The binder covers a mostly helical surface of the target, a DUF86 domain-containing protein from Eubacteriales, where hydrophobic side chains lie between basic and acidic patches. Every structure here is a model, and every binding outcome is a prediction drawn from such models.

Target sequence: MPRIEDSERDINIISHILDYCRDIETTHAEFSRSKEKFFLTRTYQNAVGMCVLQIGELVKHLSPAFTKAHPSIDWRSAARARDIYAHHYGRMDFEIAWETATTVIDELTAFCEEYLS

The starting design is an 85-residue minibinder that meets this surface with its first two helices: DDDDDDDDDDEEEKDRLFDRAQALALPALRKARERRAKKGNGSDASAAKILKLLLFLFDLFAFFFENGGDDDDFDDFEAFVRALL

Backbone model:
Amino acid sequence: MPRIEDSERDINIISHILDYCRDIETTHAEFSRSKEKFFLTRTYQNAVGMCVLQIGELVKHLSPAFTKAHPSIDWRSAARARDIYAHHYGRMDFEIAWETATTVIDELTAFCEEYLS
Amino acid sequence: DDDDDDDDDDEEEKDRLFDRAQALALPALRKARERRAKKGNGSDASAAKILKLLLFLFDLFAFFFENGGDDDDFDDFEAFVRALL
């Protein structure tokens, strides 16, 4: 299996991860990036939650070579967020969900933008 | 083994550990967030602490769901959170 094909696949995955990160940013903009509105608005919570779930699923498909080469992101933990969001999001404290949707996503967005530039 | 062939005891234990882990993490998260806001644009050190806490929390939860986790795994998380406070 050529390594070039894995590299093209990883680039495509990172591009899709960035698309979901940008969907989160668009959702934040719709609600004025308001923590209070996030806490009170189920549609805001659900839109962000689905995006984080999809990001985690995409991370699971990154090649081992890619994740080893880019250790600044904890890819294993990001992939595991998918399972938490699929099964326990309803029990997750909204402060934890908010920090994930802001702090974690901001870092991932910056990584993806730099990688693809 | 497909999905939920476990009895209520296992699921209830996982839910309890999830709730405990969150309760331990929240004060540290609030403190790190206050420190970041006090320093304006958020210091890189405070943002890094928030990220490490969240990622460790997700890793711990996934470990419990995959392996049934025990008190030793929770003790490691508690020690990490204490270091952040």

Each round mutates the binder and compares it with the parent, the best design so far.

## Round 1

What does Leu26→Asn/Arg30→Met do in the first helix?

Result: The pair comes out behind in the prediction. In the parent, Leu26 rests on target Asp93 and Ile96, and Arg30 forms a salt bridge with target Glu95. The variant has no reliable pose. Losing either the hydrophobic contact or the charge pair could be responsible.

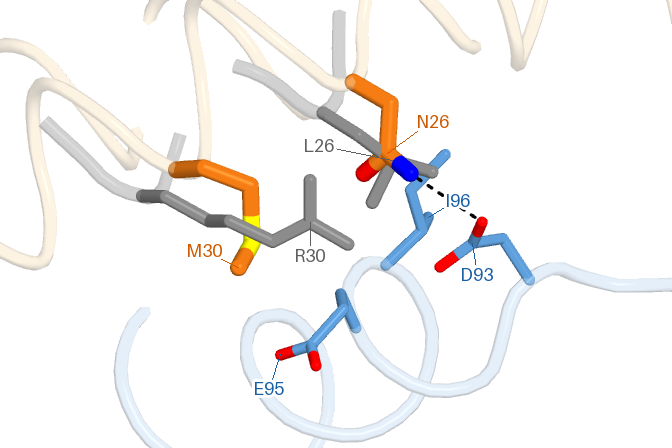
Leu26→Asn/Arg30→Met beside target Asp93, Glu95 and Ile96, with old side chains gray, new ones orange and target residues blue. Here and below, any dashes link polar atoms that lie close in one sampled model; some don't hold up in repeat predictions, and the text doesn't count them.

## Round 2

How does Leu29→Lys fare in the same helix?

Result: It is computed to be unfavorable. Leu29 lies against target Glu95, Ile96 and Glu99. Lysine might seem suited to the glutamates, but the model finds no convincing placement, suggesting that nonpolar packing matters more here than added charge.

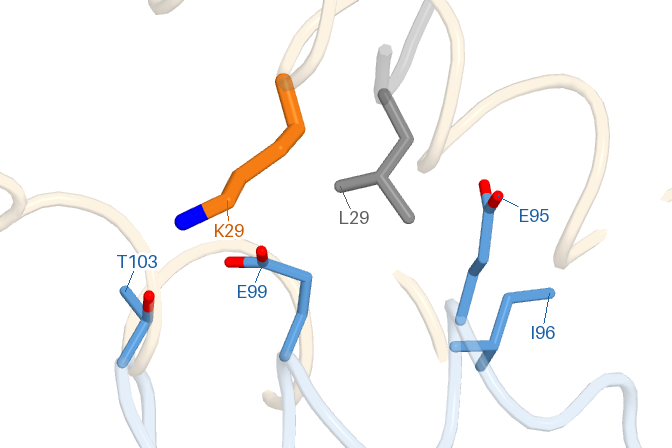
Leu29→Lys laid onto the parent's pose, near target Glu95, Ile96 and Glu99.

## Round 3

What happens with Leu26→Phe?

Result: This mutation comes out far behind in the prediction, and the binder's position becomes uncertain. Phenylalanine is still hydrophobic, so its larger, rigid ring probably fits poorly where leucine meets target Asp93 and Ile96.

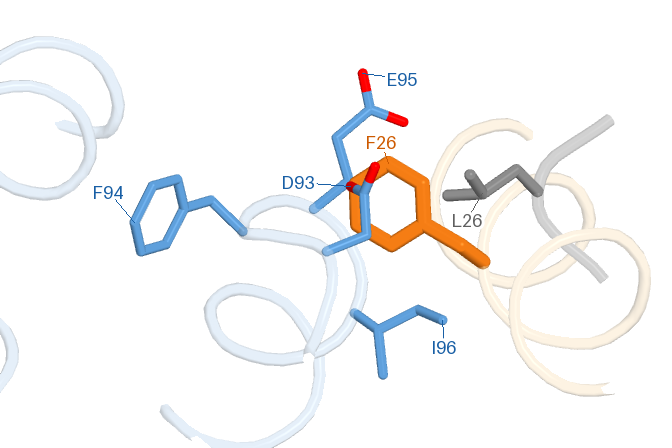
Leu26→Phe superimposed on the parent's pose, by target Asp93 and Ile96.

## Round 4

And Gln22→Trp, one helical turn earlier?

Result: Tryptophan is computed to be strongly unfavorable. Gln22 hydrogen-bonds to the backbone of target Arg91 and Asp93 while touching Met92 and Ile96. A bulky indole is unlikely to reproduce the amide's bonds, and no dependable pose emerges.

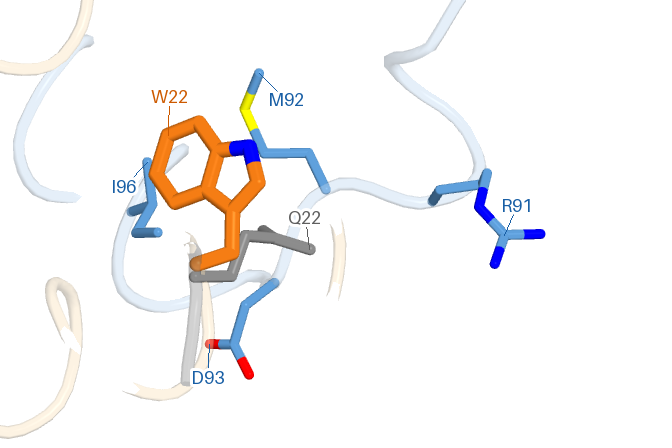
Gln22→Trp laid onto the parent's pose, near target Arg91, Met92, Asp93 and Ile96.

## Round 5

What comes of Lys31→Glu/Leu51→Ala, one mutation in each helix?

Result: The pair comes out ahead in the prediction and becomes the parent. Position 31 has no lasting target contact in either form. Leu51 touches target Thr103, Val104 and Glu107, whereas alanine keeps Val104. Binder Leu55 gains target Ala78 and Val104, and binder Asp59 gains target Ser77. The smaller side chain may let the second helix settle closer, though neither mutation is tested alone.

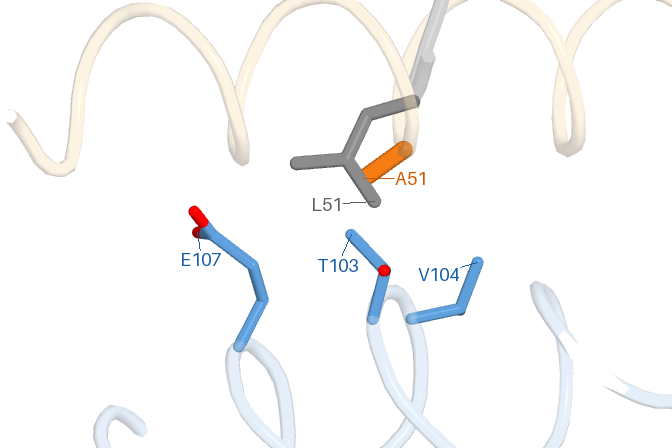
Leu51→Ala beside target Thr103, Val104 and Glu107.

## Round 6

How does the design respond to Leu26→Arg/Leu55→Thr?

Result: It falls far behind in the prediction, with no trustworthy pose. Leu26 covers target Ile96, and Leu55 spans target Asp74, Ser77, Ala78 and Val104. Charged arginine and short, polar threonine may weaken hydrophobic packing on both helices at once.

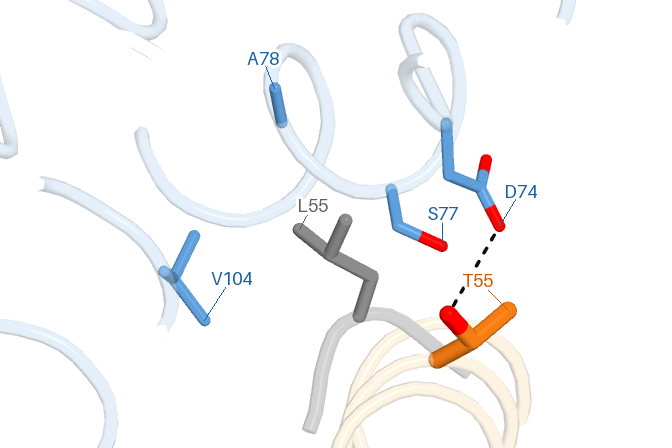
Leu55→Thr with target Asp74, Ser77, Ala78 and Val104.

## Round 7

What is the effect of Asp44→Arg/Ala62→Ser in the second helix?

Result: The prediction is about level, so the parent stays. Asp44 only grazes target Glu107, while arginine forms a salt bridge with it. Serine touches target Arg80 just as alanine does. The new bridge may be too exposed to water to add much, or the mutations may offset each other.

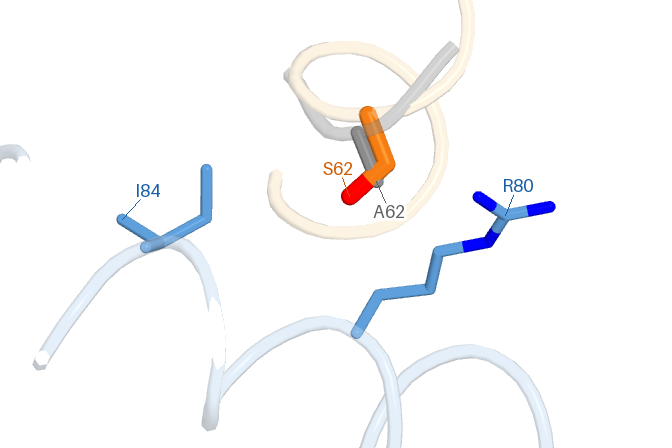
Ala62→Ser near target Arg80 and Ile84.

## Round 8

Where does Asp15→Leu/Leu29→Ile leave the first helix?

Result: This combination is computed to be favorable and is carried forward. Leu15 gives up aspartate's hydrogen bond to target His88 and salt bridge to Arg91, but still lies against that arginine. Ile29 keeps target Glu99 and leaves Glu95 and Ile96, while binder Leu26 and Arg30 gain packing on target Glu95. Better nonpolar fit may outweigh the lost polar bonds, but the credit cannot be divided.

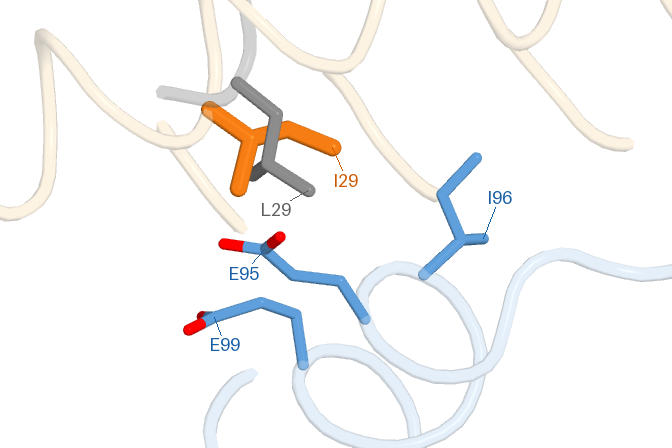
Leu29→Ile beside target Glu95, Ile96 and Glu99.

## Round 9

What follows from Leu55→Asn/Asp59→Gln?

Result: The variant comes out well behind in the prediction and cannot be placed reliably. Asparagine puts a polar group where Leu55 meets target Ala78 and Val104. Glutamine lacks the charge that pairs Asp59 with target Arg76 and Arg80. Either loss could be costly.

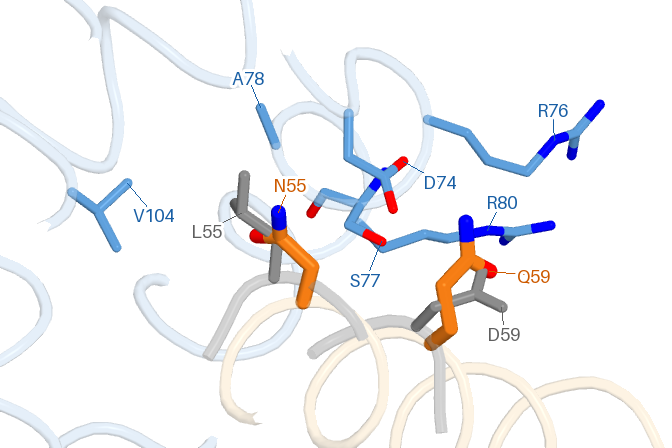
Leu55→Asn/Asp59→Gln among target Arg76, Ser77, Ala78, Arg80 and Val104.

## Round 10

How does the second helix take Leu54→Pro/Phe61→Asp?

Result: The change is computed to be highly unfavorable, and the pose is unresolved. Leu54 contacts target Ile96, Glu99 and Val104, and Phe61 covers target Ile84. Proline probably disturbs the helix, while aspartate would put a charge against hydrophobic surface.

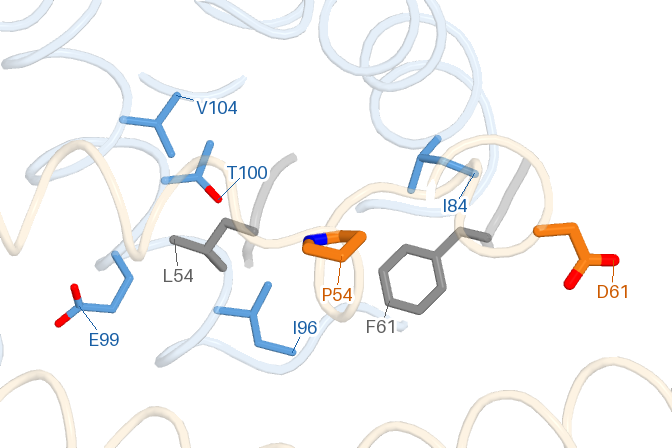
Leu54→Pro/Phe61→Asp laid onto the parent's pose, near target Ile84, Ile96, Glu99 and Val104.

## Round 11

What about the neighboring mutations Leu54→Gln/Leu55→Thr?

Result: Together they come out far behind in the prediction. Both parent leucines touch target Val104, with Leu54 also reaching Ile96 and Leu55 reaching Ala78. No credible pose is found, plausibly because polar replacements serve this hydrophobic patch poorly.

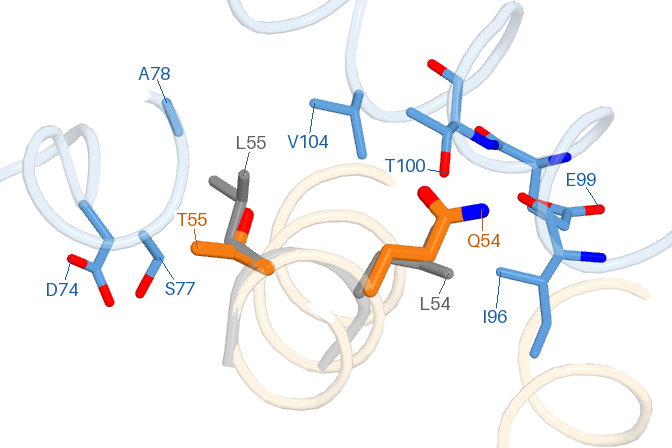
Leu54→Gln/Leu55→Thr overlaid on the parent's pose, by target Ala78, Ile96 and Val104.

## Round 12

What does Phe63→Gly do in the second helix?

Result: It is computed to be strongly favorable and joins the parent. Both phenylalanine and glycine merely brush target Arg80, so the contacts do not explain the gain. Glycine usually destabilizes helices, which makes this a poor basis for a general rule.

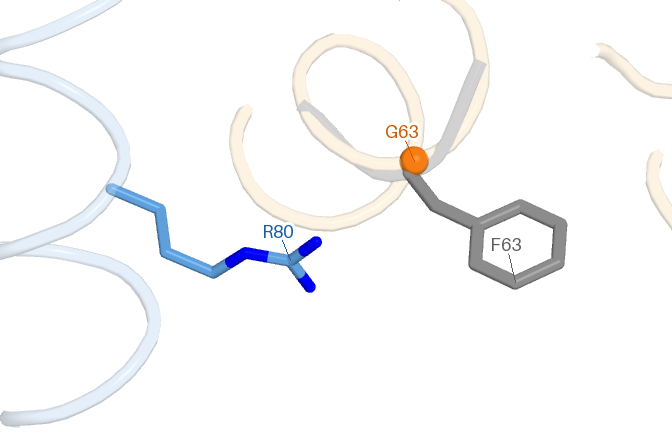
Phe63→Gly near target Arg80.

## Round 13

And Phe64→Ala, next door?

Result: This one lands far behind in the prediction. Neither residue contacts the target steadily, yet the interface shifts. Binder Phe18, Ala51 and Phe65 lose target His88, Glu107 and Ile84, respectively. Binder Leu54 and Phe58 gain target Ile96, and binder Asp59 gains a backbone hydrogen bond with target Arg80. Phe64 may support the binder's own fold.

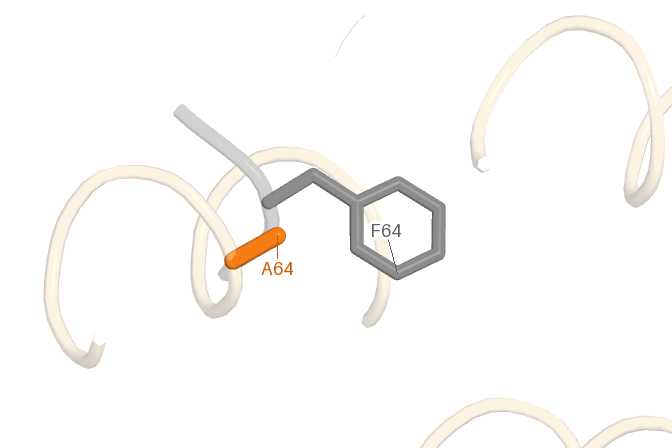
Phe64→Ala, with no target residue close enough to be drawn.

## Round 14

How does Lys39→Glu/Ile50→Val compare with the parent?

Result: The pair is computed to be unfavorable. Position 39 makes no regular target contact before or after. Ile50 reaches target Glu99 and Thr103, but the shorter valine keeps only Thr103. That lost reach may matter, though the charge reversal could also contribute.

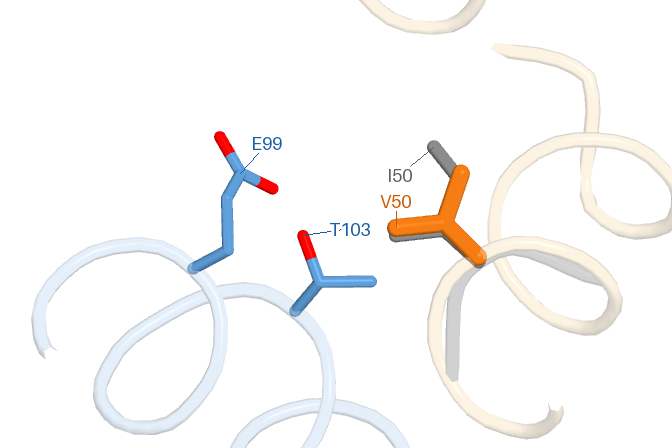
Ile50→Val beside target Glu99 and Thr103.

## Round 15

What does Arg33→Lys/Phe65→Met bring?

Result: The design comes out behind in the prediction. Arg33 bridges target Glu95 and Glu99, while lysine holds only Glu99. Phe65 covers target Ile84 and His88, while methionine just skims His88. Binder Phe18 also loses target Ile84, His88 and Met92. New packing by binder Leu54, Phe58 and Phe61 apparently does not compensate.

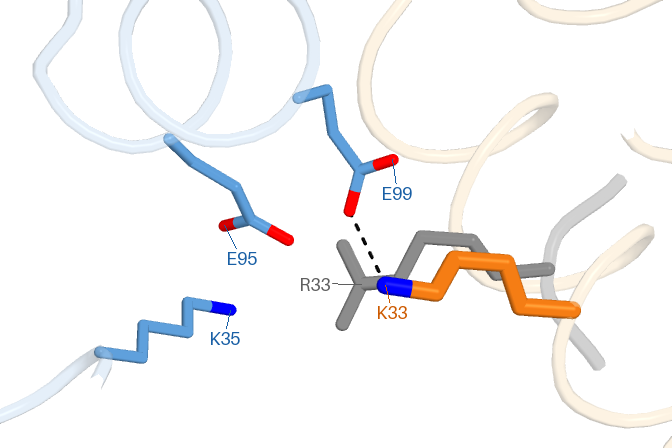
Arg33→Lys near target Lys35, Glu95 and Glu99.

## Round 16

What happens under Leu26→Ala/Ile29→Arg?

Result: The computed effect is strongly unfavorable, with no settled pose. Alanine is probably too short to replace Leu26 against target Asp93, Glu95 and Ile96. Arginine brings charge where Ile29 meets target Glu99, echoing the lysine of round 2.

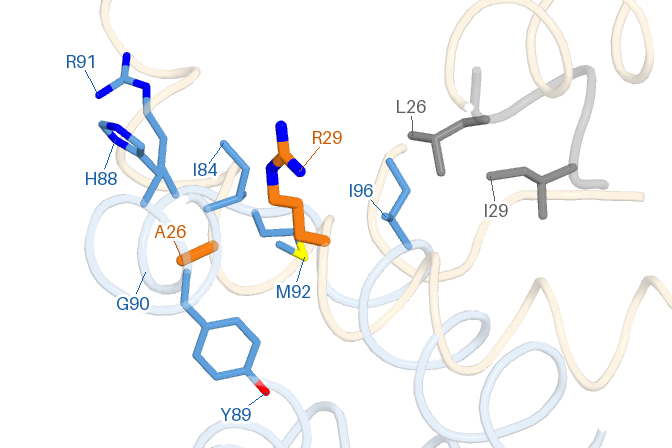
Leu26→Ala/Ile29→Arg laid onto the parent's pose, with target Ile84, His88, Arg91, Met92 and Ile96.

## Round 17

How does Leu54→Val fare?

Result: Valine comes out behind in the prediction. It keeps target Val104 but trades Glu99 for Thr100, and binder Asp59 gains a backbone hydrogen bond with target Arg80. Hydrophobicity alone seems insufficient, and leucine's length or stronger preference for helices may matter.

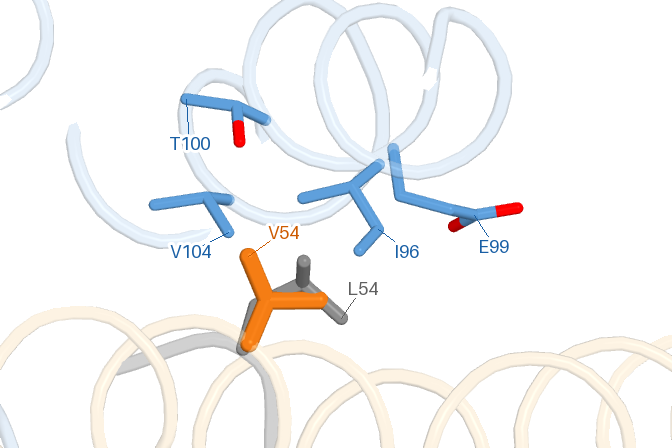
Leu54→Val among target Ile96, Glu99, Thr100 and Val104.

## Round 18

What is the outcome of Arg33→Gln/Asp59→Ala?

Result: These mutations are computed to be very unfavorable. Gln33 replaces salt bridges to target Glu95 and Glu99 with hydrogen bonds to both and to Lys35. Ala59 keeps target Ser77 but loses the bridges to Arg76 and Arg80. Binder Arg30 loses its own bridge, and Leu55 loses contacts too, although Arg36 gains a hydrogen bond to target Thr103. Neutral bonds seem a poor substitute for these charge pairs.

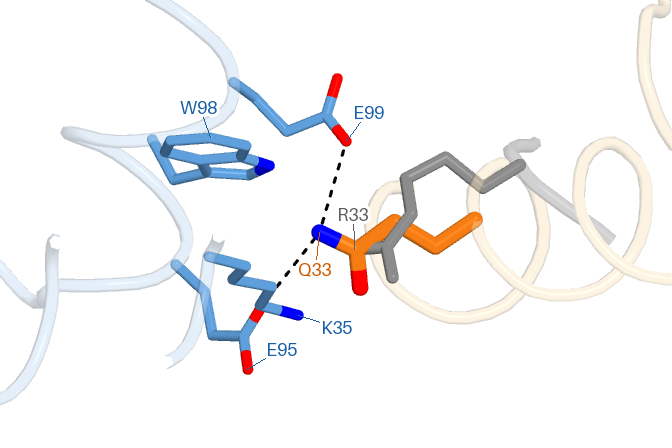
Arg33→Gln beside target Lys35, Glu95 and Glu99.

## Round 19

What does Arg36→Ser/Leu55→Val change?

Result: The variant comes out far behind in the prediction. Serine drops arginine's faint contact with target Thr103. Val55 keeps target Asp74 and the backbone hydrogen bond with Ser77, but no longer reaches Ala78 or Val104. Binder Ile50 and Ala51 also lose packing. Shortening Leu55 is the likelier cause, though it is not isolated.

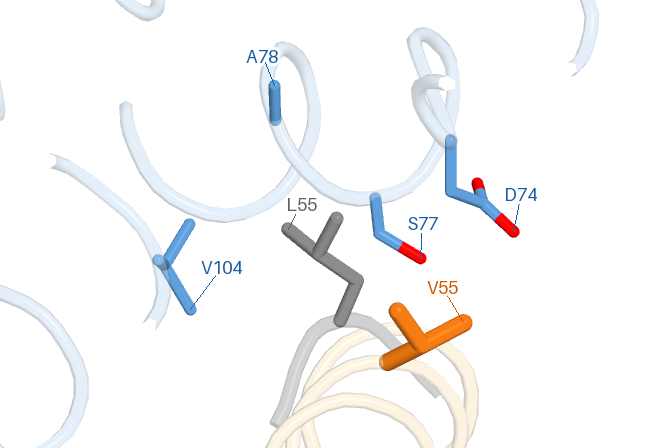
Leu55→Val with target Asp74, Ser77, Ala78 and Val104.

## What does this target want from a binder?

The best design is the parent from round 12, carrying Asp15→Leu/Leu29→Ile/Lys31→Glu/Leu51→Ala/Phe63→Gly. It comes out far ahead of the start in the prediction, with a confidently modeled interface.

Final sequence: DDDDDDDDDDEEEKLRLFDRAQALALPAIREARERRAKKGNGSDASAAKIAKLLLFLFDLFAGFFENGGDDDDFDDFEAFVRALL

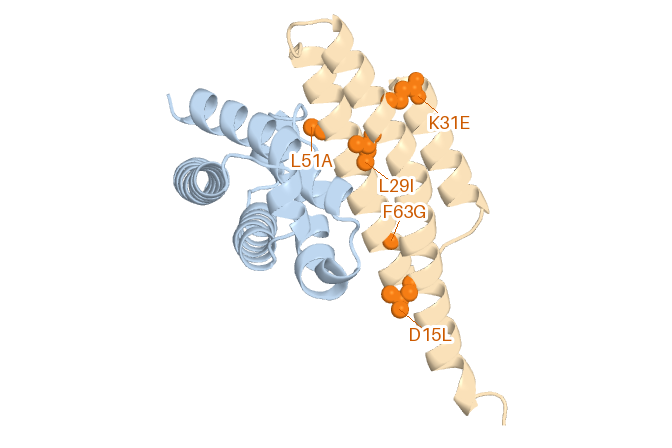
The final complex, with the target pale blue, the binder pale orange and side chains that differ from the start as orange spheres.

The predictions favor a closely fitted hydrophobic center. Binder Leu26 covers target Ile96, and binder Leu54 and Leu55 meet target Val104, flanked by nonpolar Ile29, Ile50 and a small Ala51. Binder Phe18, Phe58, Phe61 and Phe65 gather around target Ile84, although Phe18 and Phe58 are never mutated.

Around that center, they favor complementary polar groups: binder Gln22 for the backbone of target Arg91 and Asp93, binder Arg30 and Arg33 for the Glu95/Glu99 patch, and binder Asp59 for target Arg76 and Arg80. The evidence for these charges comes from paired mutations, and not every salt bridge counts, since position 15 accepts leucine.

The predictions argue against larger rings at binder positions 22 and 26, positive charge at 29, and shorter or polar residues at 54 and 55. They also favor Gly63 and Phe64, although neither makes a substantial contact with the target.